# Fitting a minibinder to a Paracoccus DUF3578 protein

How can a small helical protein cover a greasy surface while accommodating the charges beside it? That is the problem posed by this site on a DUF3578 domain-containing protein from Paracoccus, where alanine, leucine and phenylalanine lie alongside arginines, an aspartate and a loop.

Target sequence: MVHRRAVPSRAEIQALRAGAAVRGLRARRDGGRAAGLTDAPILSPLAAALSLTARRYAFERQRPVTGSAFASFFRRDVAALARALTDRRPERLLVRASTGAPGWASIPWLACFAPHVTRSMRHGLYVVIFIDPVGERIVLSLQHGAADALTRHGATEGRRILRQTAAATRAALAGCGHGFSDAPIVLNSTAALPLGYEAGCALSRVWQADAPDLAGLEDALSRMLDLYRDLVGGG

Starting binder, 72 residues: MDDLIVDILEAAFSGSKKVQEKKRKIVKELKKSVKDKAIKKKFKERLEIVKSIAKDTGLSTDFVKDLLKIVK

A model of the two together, with the target as the first chain:
């Protein structure tokens, strides 16, 4: 299949073309500022949507995921906002978002995959934004997929392998990761998969959902996608 | 539909005069694309979340409220 990008929906293909035309209108909020509502930093639509997700997920998960407009918004519309950014890039990226299945995941995520590397969160290397609902944080990560390692090796050995793999990725990127942390990430979940994600993080940037510096999210995502492309090739 | 939510959010975040033409285009596309009762219901739910995002960021919700009237 080729719509306009890797295997996106019909709506995503149309968004790509329409979104490119509209993106030139973003960023200046003269009319919004004239409304006098805030002196707060200007957030992009994606950053604002991620902030809302981080602040509301714990409340929203008290209701069933089936039929949840909040879950659908994250899976469909937040993913579409991210695709509007990645569609401007020369390399092919597959963008997916998840609140888990069959129920709510403790850590929802939005991921960008180079399809020649992986199309799945289970293995390989990708760029992901995790939402930590407990800490109300947004966690950007250059991430090794954890699920297959945990299934194959168990929790303790799987995490050891993931840490080792992440360290090798950091070594391959030595001197190139400015603006990102190589410290372990914390996702505030004791479930096996989030603990695996913590172990598999090579580089990260973390924001509080209500912090002004979240305005830098799109730049950080762009820089991390550049590192990812340099590491794995454009395909 | 996913394209239209992105356009709505981007328009709600913009304050420039150029955005008024884009808002008119969004209204036209919404009226054309969202006719069926079931589609209206689902789109309304997503617009309520868009309204919340605008409110949380201190932006006017007037445009989104106008769109909610269209899909009522």
């Amino acid at each position: 299949m080729v719509h306009r990008r890797a295997v996106p929906s019909r709506a995503e293909i149309q968004a790509l073309r329409a979104g490119a035309a509209v993106r030139g209108l973003r960023a200046r909020r003269d009319g919004g500022r004239a409304a006098g509502l805030t002196d707060a930093p200007i957030l992009s639509p994606l950053a604002a949507a991620l902030s809302l997700t981080a602040r509301r997920y714990a409340f929203e998960r008290q209701r069933p995921v089936t039929g949840s407009a909040f879950a659908s918004f994250f899976r469909r519309d937040v993913a579409a906002l991210a695709r509007a950014l990645t569609d401007r890039r020369p390399e092919r990226l597959l963008v997916r978002a998840s609140t888990g299945a069959p129920g709510w995941a403790s850590i929802p995520w939005l991921a960008c995959f180079a399809p020649h590397v992986t199309r799945s969160m289970r293995h390989g290397l990708y760029v992901v934004i995790f939402i930590d609902p407990v800490g109300e944080r947004i966690v950007l990560s250059l991430q090794h997929g954890a699920a297959d390692a945990l299934t194959r090796h168990g929790a303790t050995e799987g995490r050891r392998i993931l840490r080792q793999t992440a360290a090798a990725t950091r070594a391959a990127l030595a001197g190139c990761g400015h603006g990102f942390s190589d410290a372990p990430i914390v996702l505030n979940s004791t479930a096996a998969l989030p603990l695996g994600y913590e172990a598999g993080c090579a580089l990260s940037r973390v924001w509080q959902a209500d912090a002004p510096d979240l305005a830098g999210l799109e730049d950080a995502l762009s820089r991390m996608l550049d590192l990812y492309r340099d590491l794995v090739g454009g395909g | 539909m996913d394209d239209l939510i992105v356009d709505i959010l981007e328009a709600a975040f913009s304050g420039s005069k150029k955005v008024q033409e884009k808002k008119r285009k969004i209204v036209k596309e919404l009226k054309k694309s969202v006719k069926d009762k079931a589609i209206k219901k689902k789109f309304k739910e997503r617009l309520e979340i868009v309204k919340s995002i605008a409110k949380d960021t201190g932006l006017s919700t007037d445009f989104v409220k106008d769109l909610l009237k269209i899909v009522k």

Every structure and outcome here comes from prediction, and none has been measured.

The binder initially touches the target through helices 1 and 3. Each candidate is made from, and compared with, the best design so far, called the baseline.

## Candidate 1

V6I adds a methylene to a helix 1 valine that rests on the target's A80 and L81. The candidate ranks far lower and is dropped. Its position on the target becomes uncertain, perhaps because a larger branched side chain fits poorly against these residues.

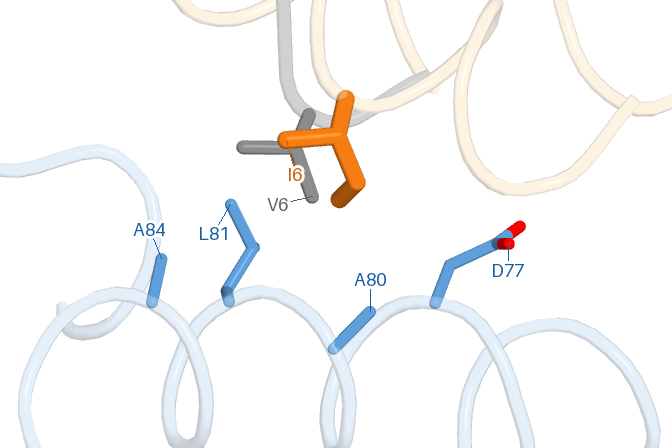
V6I near target D77, A80, L81 and A84, with the old side chain gray, the new one orange and target residues blue. The close-ups each come from a single predicted structure, whose polar contacts are dashed; a bond that most other predictions lack is treated as absent in the text.

## Candidate 2

E10D shortens a helix 1 glutamate that grazes target P45 and A84, while F13S removes a ring lying against target L43, S44, P45 and A48. Predicted affinity falls, and the baseline stands. No dependable binding arrangement emerges. Losing the ring's nonpolar surface is the likelier cause, though neither change is tested alone.

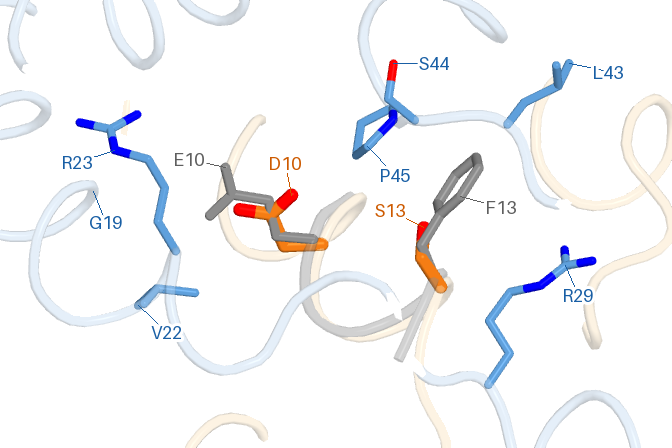
F13S and E10D overlaid on the baseline pose, near target L43, S44 and P45.

## Candidate 3

K55E reverses a charge on helix 3, at a lysine with no lasting target contact. This scores far below the baseline and is set aside. The binder's placement is now doubtful, which the contacts do not explain.

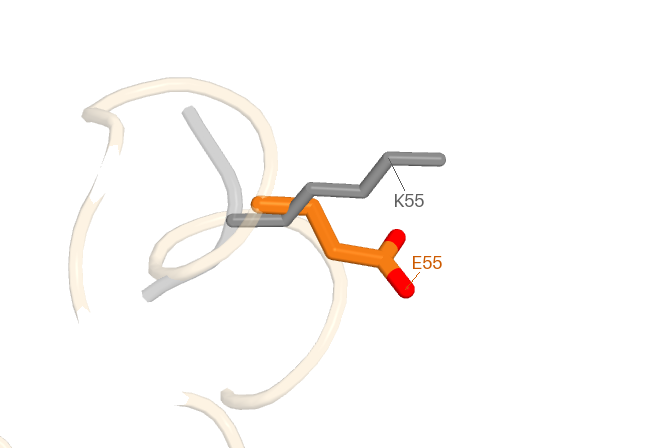
K55E overlaid on the baseline pose, with no target residue close enough to draw.

## Candidate 4

I5V trims a helix 1 isoleucine that leans on target D77. The change is expected to hurt and is not kept. The complex cannot be modelled reliably, but valine may be too short to preserve the packing.

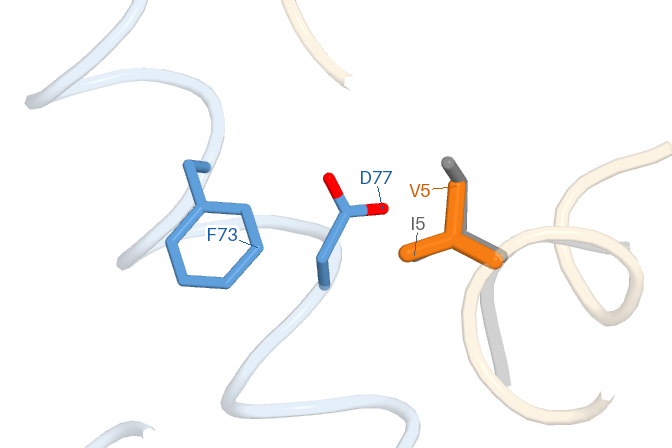
I5V beside target F73 and D77.

## Candidate 5

K18L in helix 2 and S60I in a loop replace residues with no regular target partner. R46E reverses a helix 3 arginine that forms a salt bridge with target D77 while sitting near the like-charged R76.

Predicted affinity decreases sharply, so the baseline stays. No convincing pose remains. Glutamate could repel D77 despite complementing R76, although the two new hydrophobic residues may also contribute.

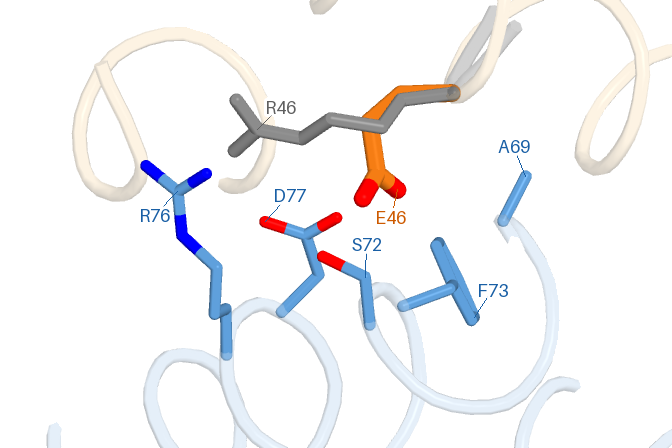
R46E overlaid on the baseline pose, near target S72, F73, R76 and D77.

## Candidate 6

T57N places an amide on helix 3, where threonine only brushes target L43 and A48. The candidate ranks lower and is discarded. The binder adopts a different pose, with N57 lightly touching target G100, A101, A105, W109 and L193. Asparagine may offer too little at the original site to hold it there.

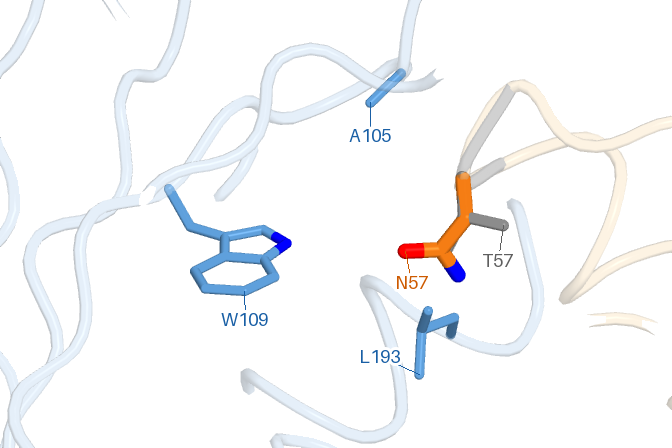
T57N near target A105, W109 and L193, with the baseline binder overlaid on the candidate's pose.

## Candidate 7

S14D puts a negative charge on a loop serine that has no consistent target contact. It scores below the baseline and goes no further. The pose differs, yet D14 also lacks a stable partner, leaving no direct explanation.

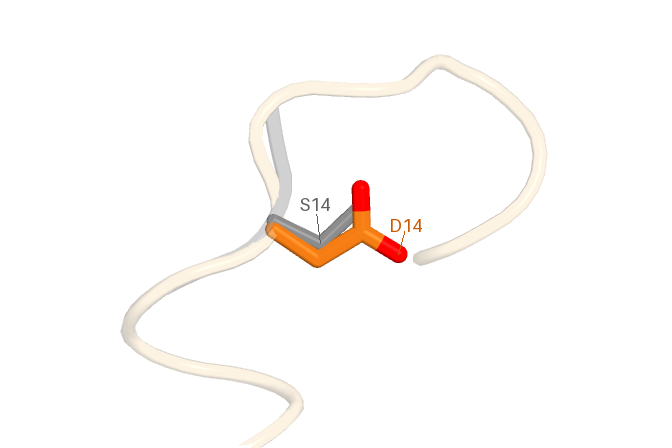
S14D with the baseline binder overlaid on the candidate's pose and no target residue near enough to show.

## Candidate 8

D7I in helix 1 and G58I in a loop add hydrophobic bulk where neither residue regularly meets the target. R46N neutralizes the partner of target D77.

Predicted affinity falls steeply, and all three are dropped. The docking is unresolved. The lost salt bridge could matter, as could replacing a flexible glycine with a branched residue.

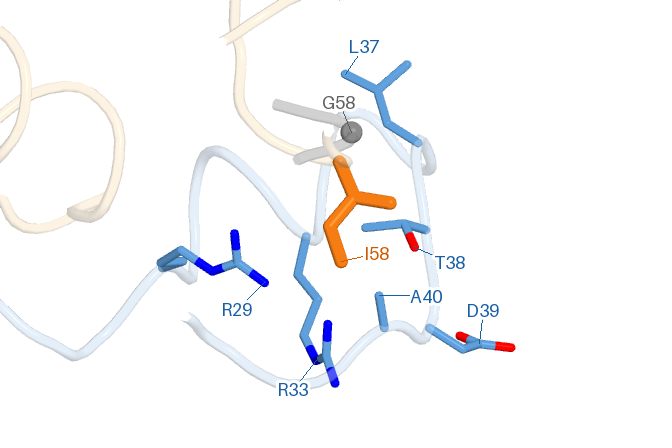
G58I overlaid on the baseline pose, near target R29, R33 and L37 to A40.

## Candidate 9

D7I again replaces the noncontacting aspartate, now with R46Y, which puts a ring in place of the arginine paired with target D77. This pair ranks far lower, leaving the baseline intact. Again no trustworthy pose appears. Three unfavorable candidates now lack the positive charge at 46, suggesting that it matters, though each carries other changes.

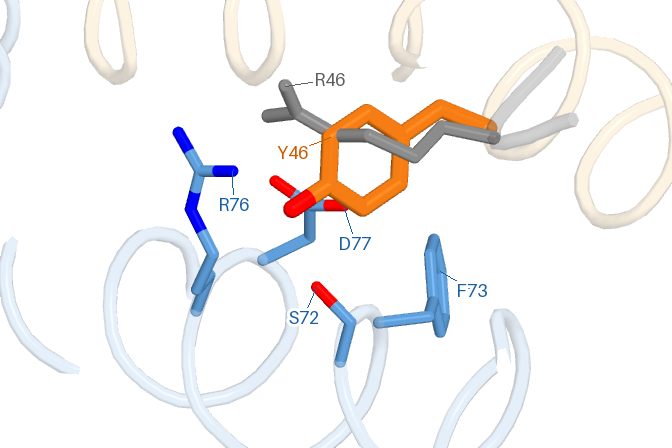
R46Y overlaid on the baseline pose, beside target S72, F73, R76 and D77.

## Candidate 10

V6F enlarges the valine against target A80 and L81, and F13D replaces the ring against target L43 to P45 and A48 with a carboxylate. Together they are expected to hurt badly, and neither is retained. The binder has no clear placement. A rigid ring may crowd position 6, while aspartate at 13 would be costly to bury.

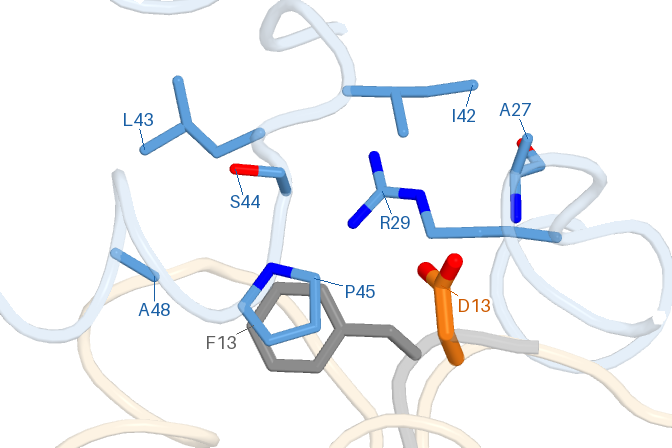
F13D overlaid on the baseline pose, near target I42 to P45 and A48.

## Candidate 11

Three changes alter helix 1. D2N neutralizes the salt bridge partner of target R76, L9K charges the leucine touching target L81, and F13Q replaces the ring beside target P45.

The result scores far below the baseline and is abandoned. With no credible pose to inspect, a reasonable inference is that making both 9 and 13 polar spoils the helix's nonpolar face.

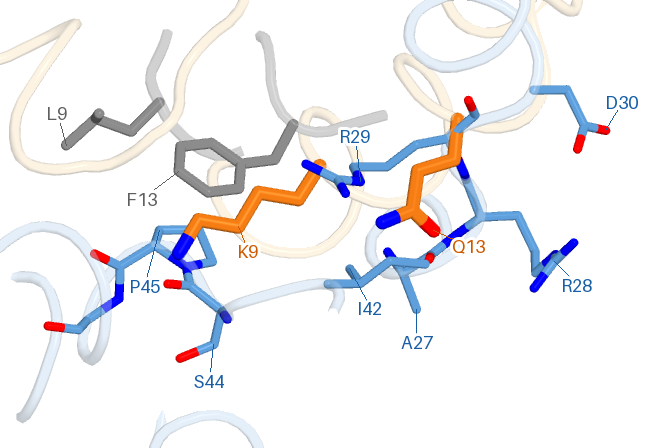
F13Q and L9K overlaid on the baseline pose, near target I42, S44, P45 and L46.

## Candidate 12

I5V shortens the isoleucine against target D77, this time with K18N and G58A at positions lacking sustained target contact. Predicted affinity decreases greatly, and the baseline holds. The pose is uncertain. Because I5V alone does less harm, its companions probably add to the loss, although their contacts do not show how.

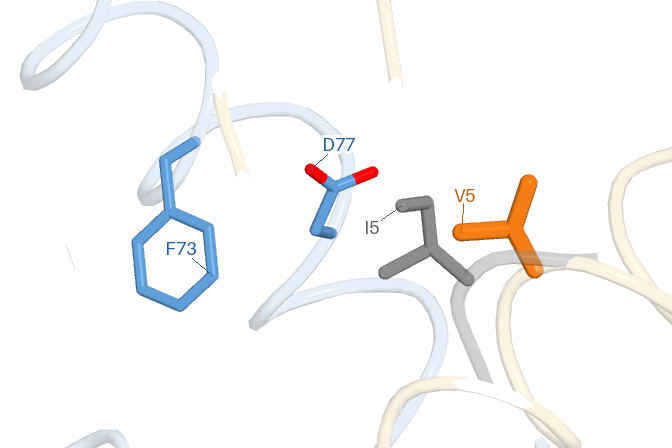
I5V next to target F73 and D77.

## Candidate 13

V6R replaces the valine on target A80 and L81 with a long, charged side chain. K55E reverses the noncontacting lysine, and T57Q lengthens the threonine that skims target L43 and A48.

Predicted affinity rises, and this becomes the baseline. The pose shifts: R6 lies along A80, L81 and A84, and Q57 settles against L43 and A48. Binder D2, I5 and L9 gain packing with target R76, F73 and P45, respectively.

Flexible arginine may lay its carbon chain on the surface where isoleucine or phenylalanine cannot, and glutamine may reach where asparagine falls short. Neither can be credited separately. E55 still has no steady partner and is very unfavorable alone, a reminder that a change's effect can depend on its company.

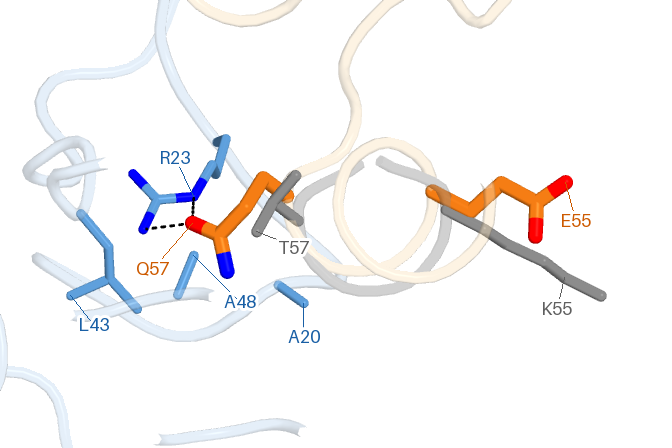
T57Q and K55E, with target A20, R23, L43 and A48.

## Candidate 14

E45K reverses the charge of a helix 3 glutamate resting on target A69. The candidate ranks higher and is carried forward. K45 touches the same alanine, so the contacts do not explain the gain. Longer-range electrostatics or the binder's own stability might.

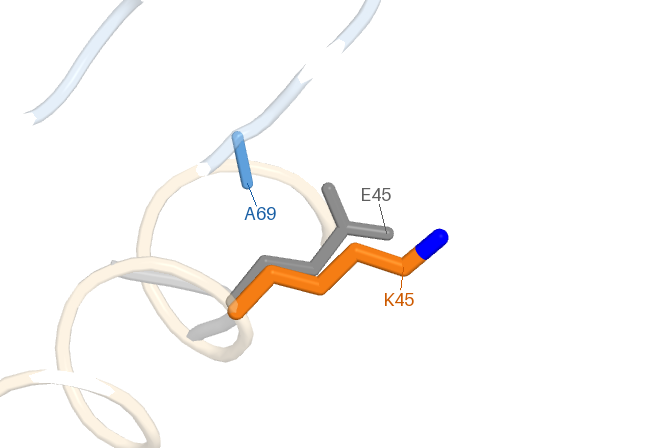
E45K beside target A69.

## Candidate 15

D2Y exchanges the aspartate that pairs with and lies against target R76 for an aromatic residue. R46K swaps the arginine bridging to target D77 for another cation.

Predicted affinity increases, and both changes are kept. Y2 lies against R76, trading the salt bridge for ring contact. K46 retains the D77 bridge, packs against D77 and S72, and hydrogen-bonds to S72, though it remains near R76. Binder R6 gains a hydrogen bond to the A80 backbone, and F13 reaches target I42. Lysine plausibly fits better while preserving the charge, but either change could drive the gain.

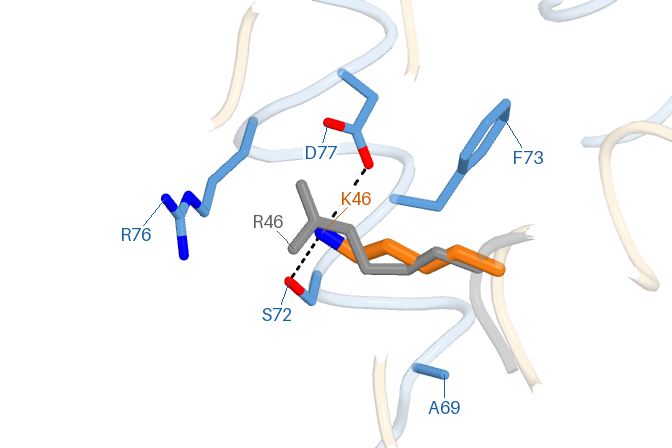
R46K among target A69, S72, F73, R76 and D77.

## The resulting design

Candidate 15 is the best overall, carrying D2Y, V6R, E45K, R46K, K55E and T57Q. It ranks far higher than the start, and its interface is predicted with confidence.

Final sequence: MYDLIRDILEAAFSGSKKVQEKKRKIVKELKKSVKDKAIKKKFKKKLEIVKSIAEDQGLSTDFVKDLLKIVK

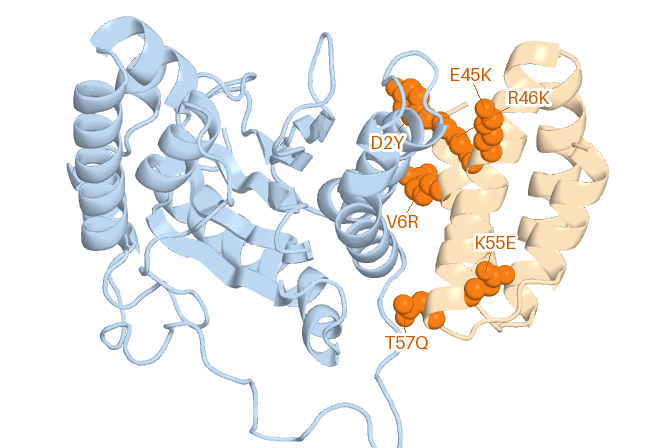
The final complex, with the target pale blue, the binder pale orange and side chains that differ from the start as orange spheres.

## What this target wants

The predictions favor a nonpolar core spanning two binder helices. On helix 1, I5 meets target F73 and D77, L9 meets P45 and L81, and F13 covers I42, S44, P45 and A48. On helix 3, I49 meets target F70 and F73, and I53 meets A48, A49, L52 and F73, though neither isoleucine is varied here.

Around that core, they favor long side chains combining packing with polar contacts: R6 and Q57 hydrogen-bond to the backbone of target A80 and L43, respectively, and K46 engages target S72 and D77. Binder Y2 rests on R76, K45 on A69, and the untested D56 pairs with R55.

They disfavor shortening position 5, isoleucine at 6, asparagine at 57 and aspartate at 14. On evidence from combined changes only, they also disfavor polar residues at 9 or 13, a ring at 6 and losing the positive charge at 46.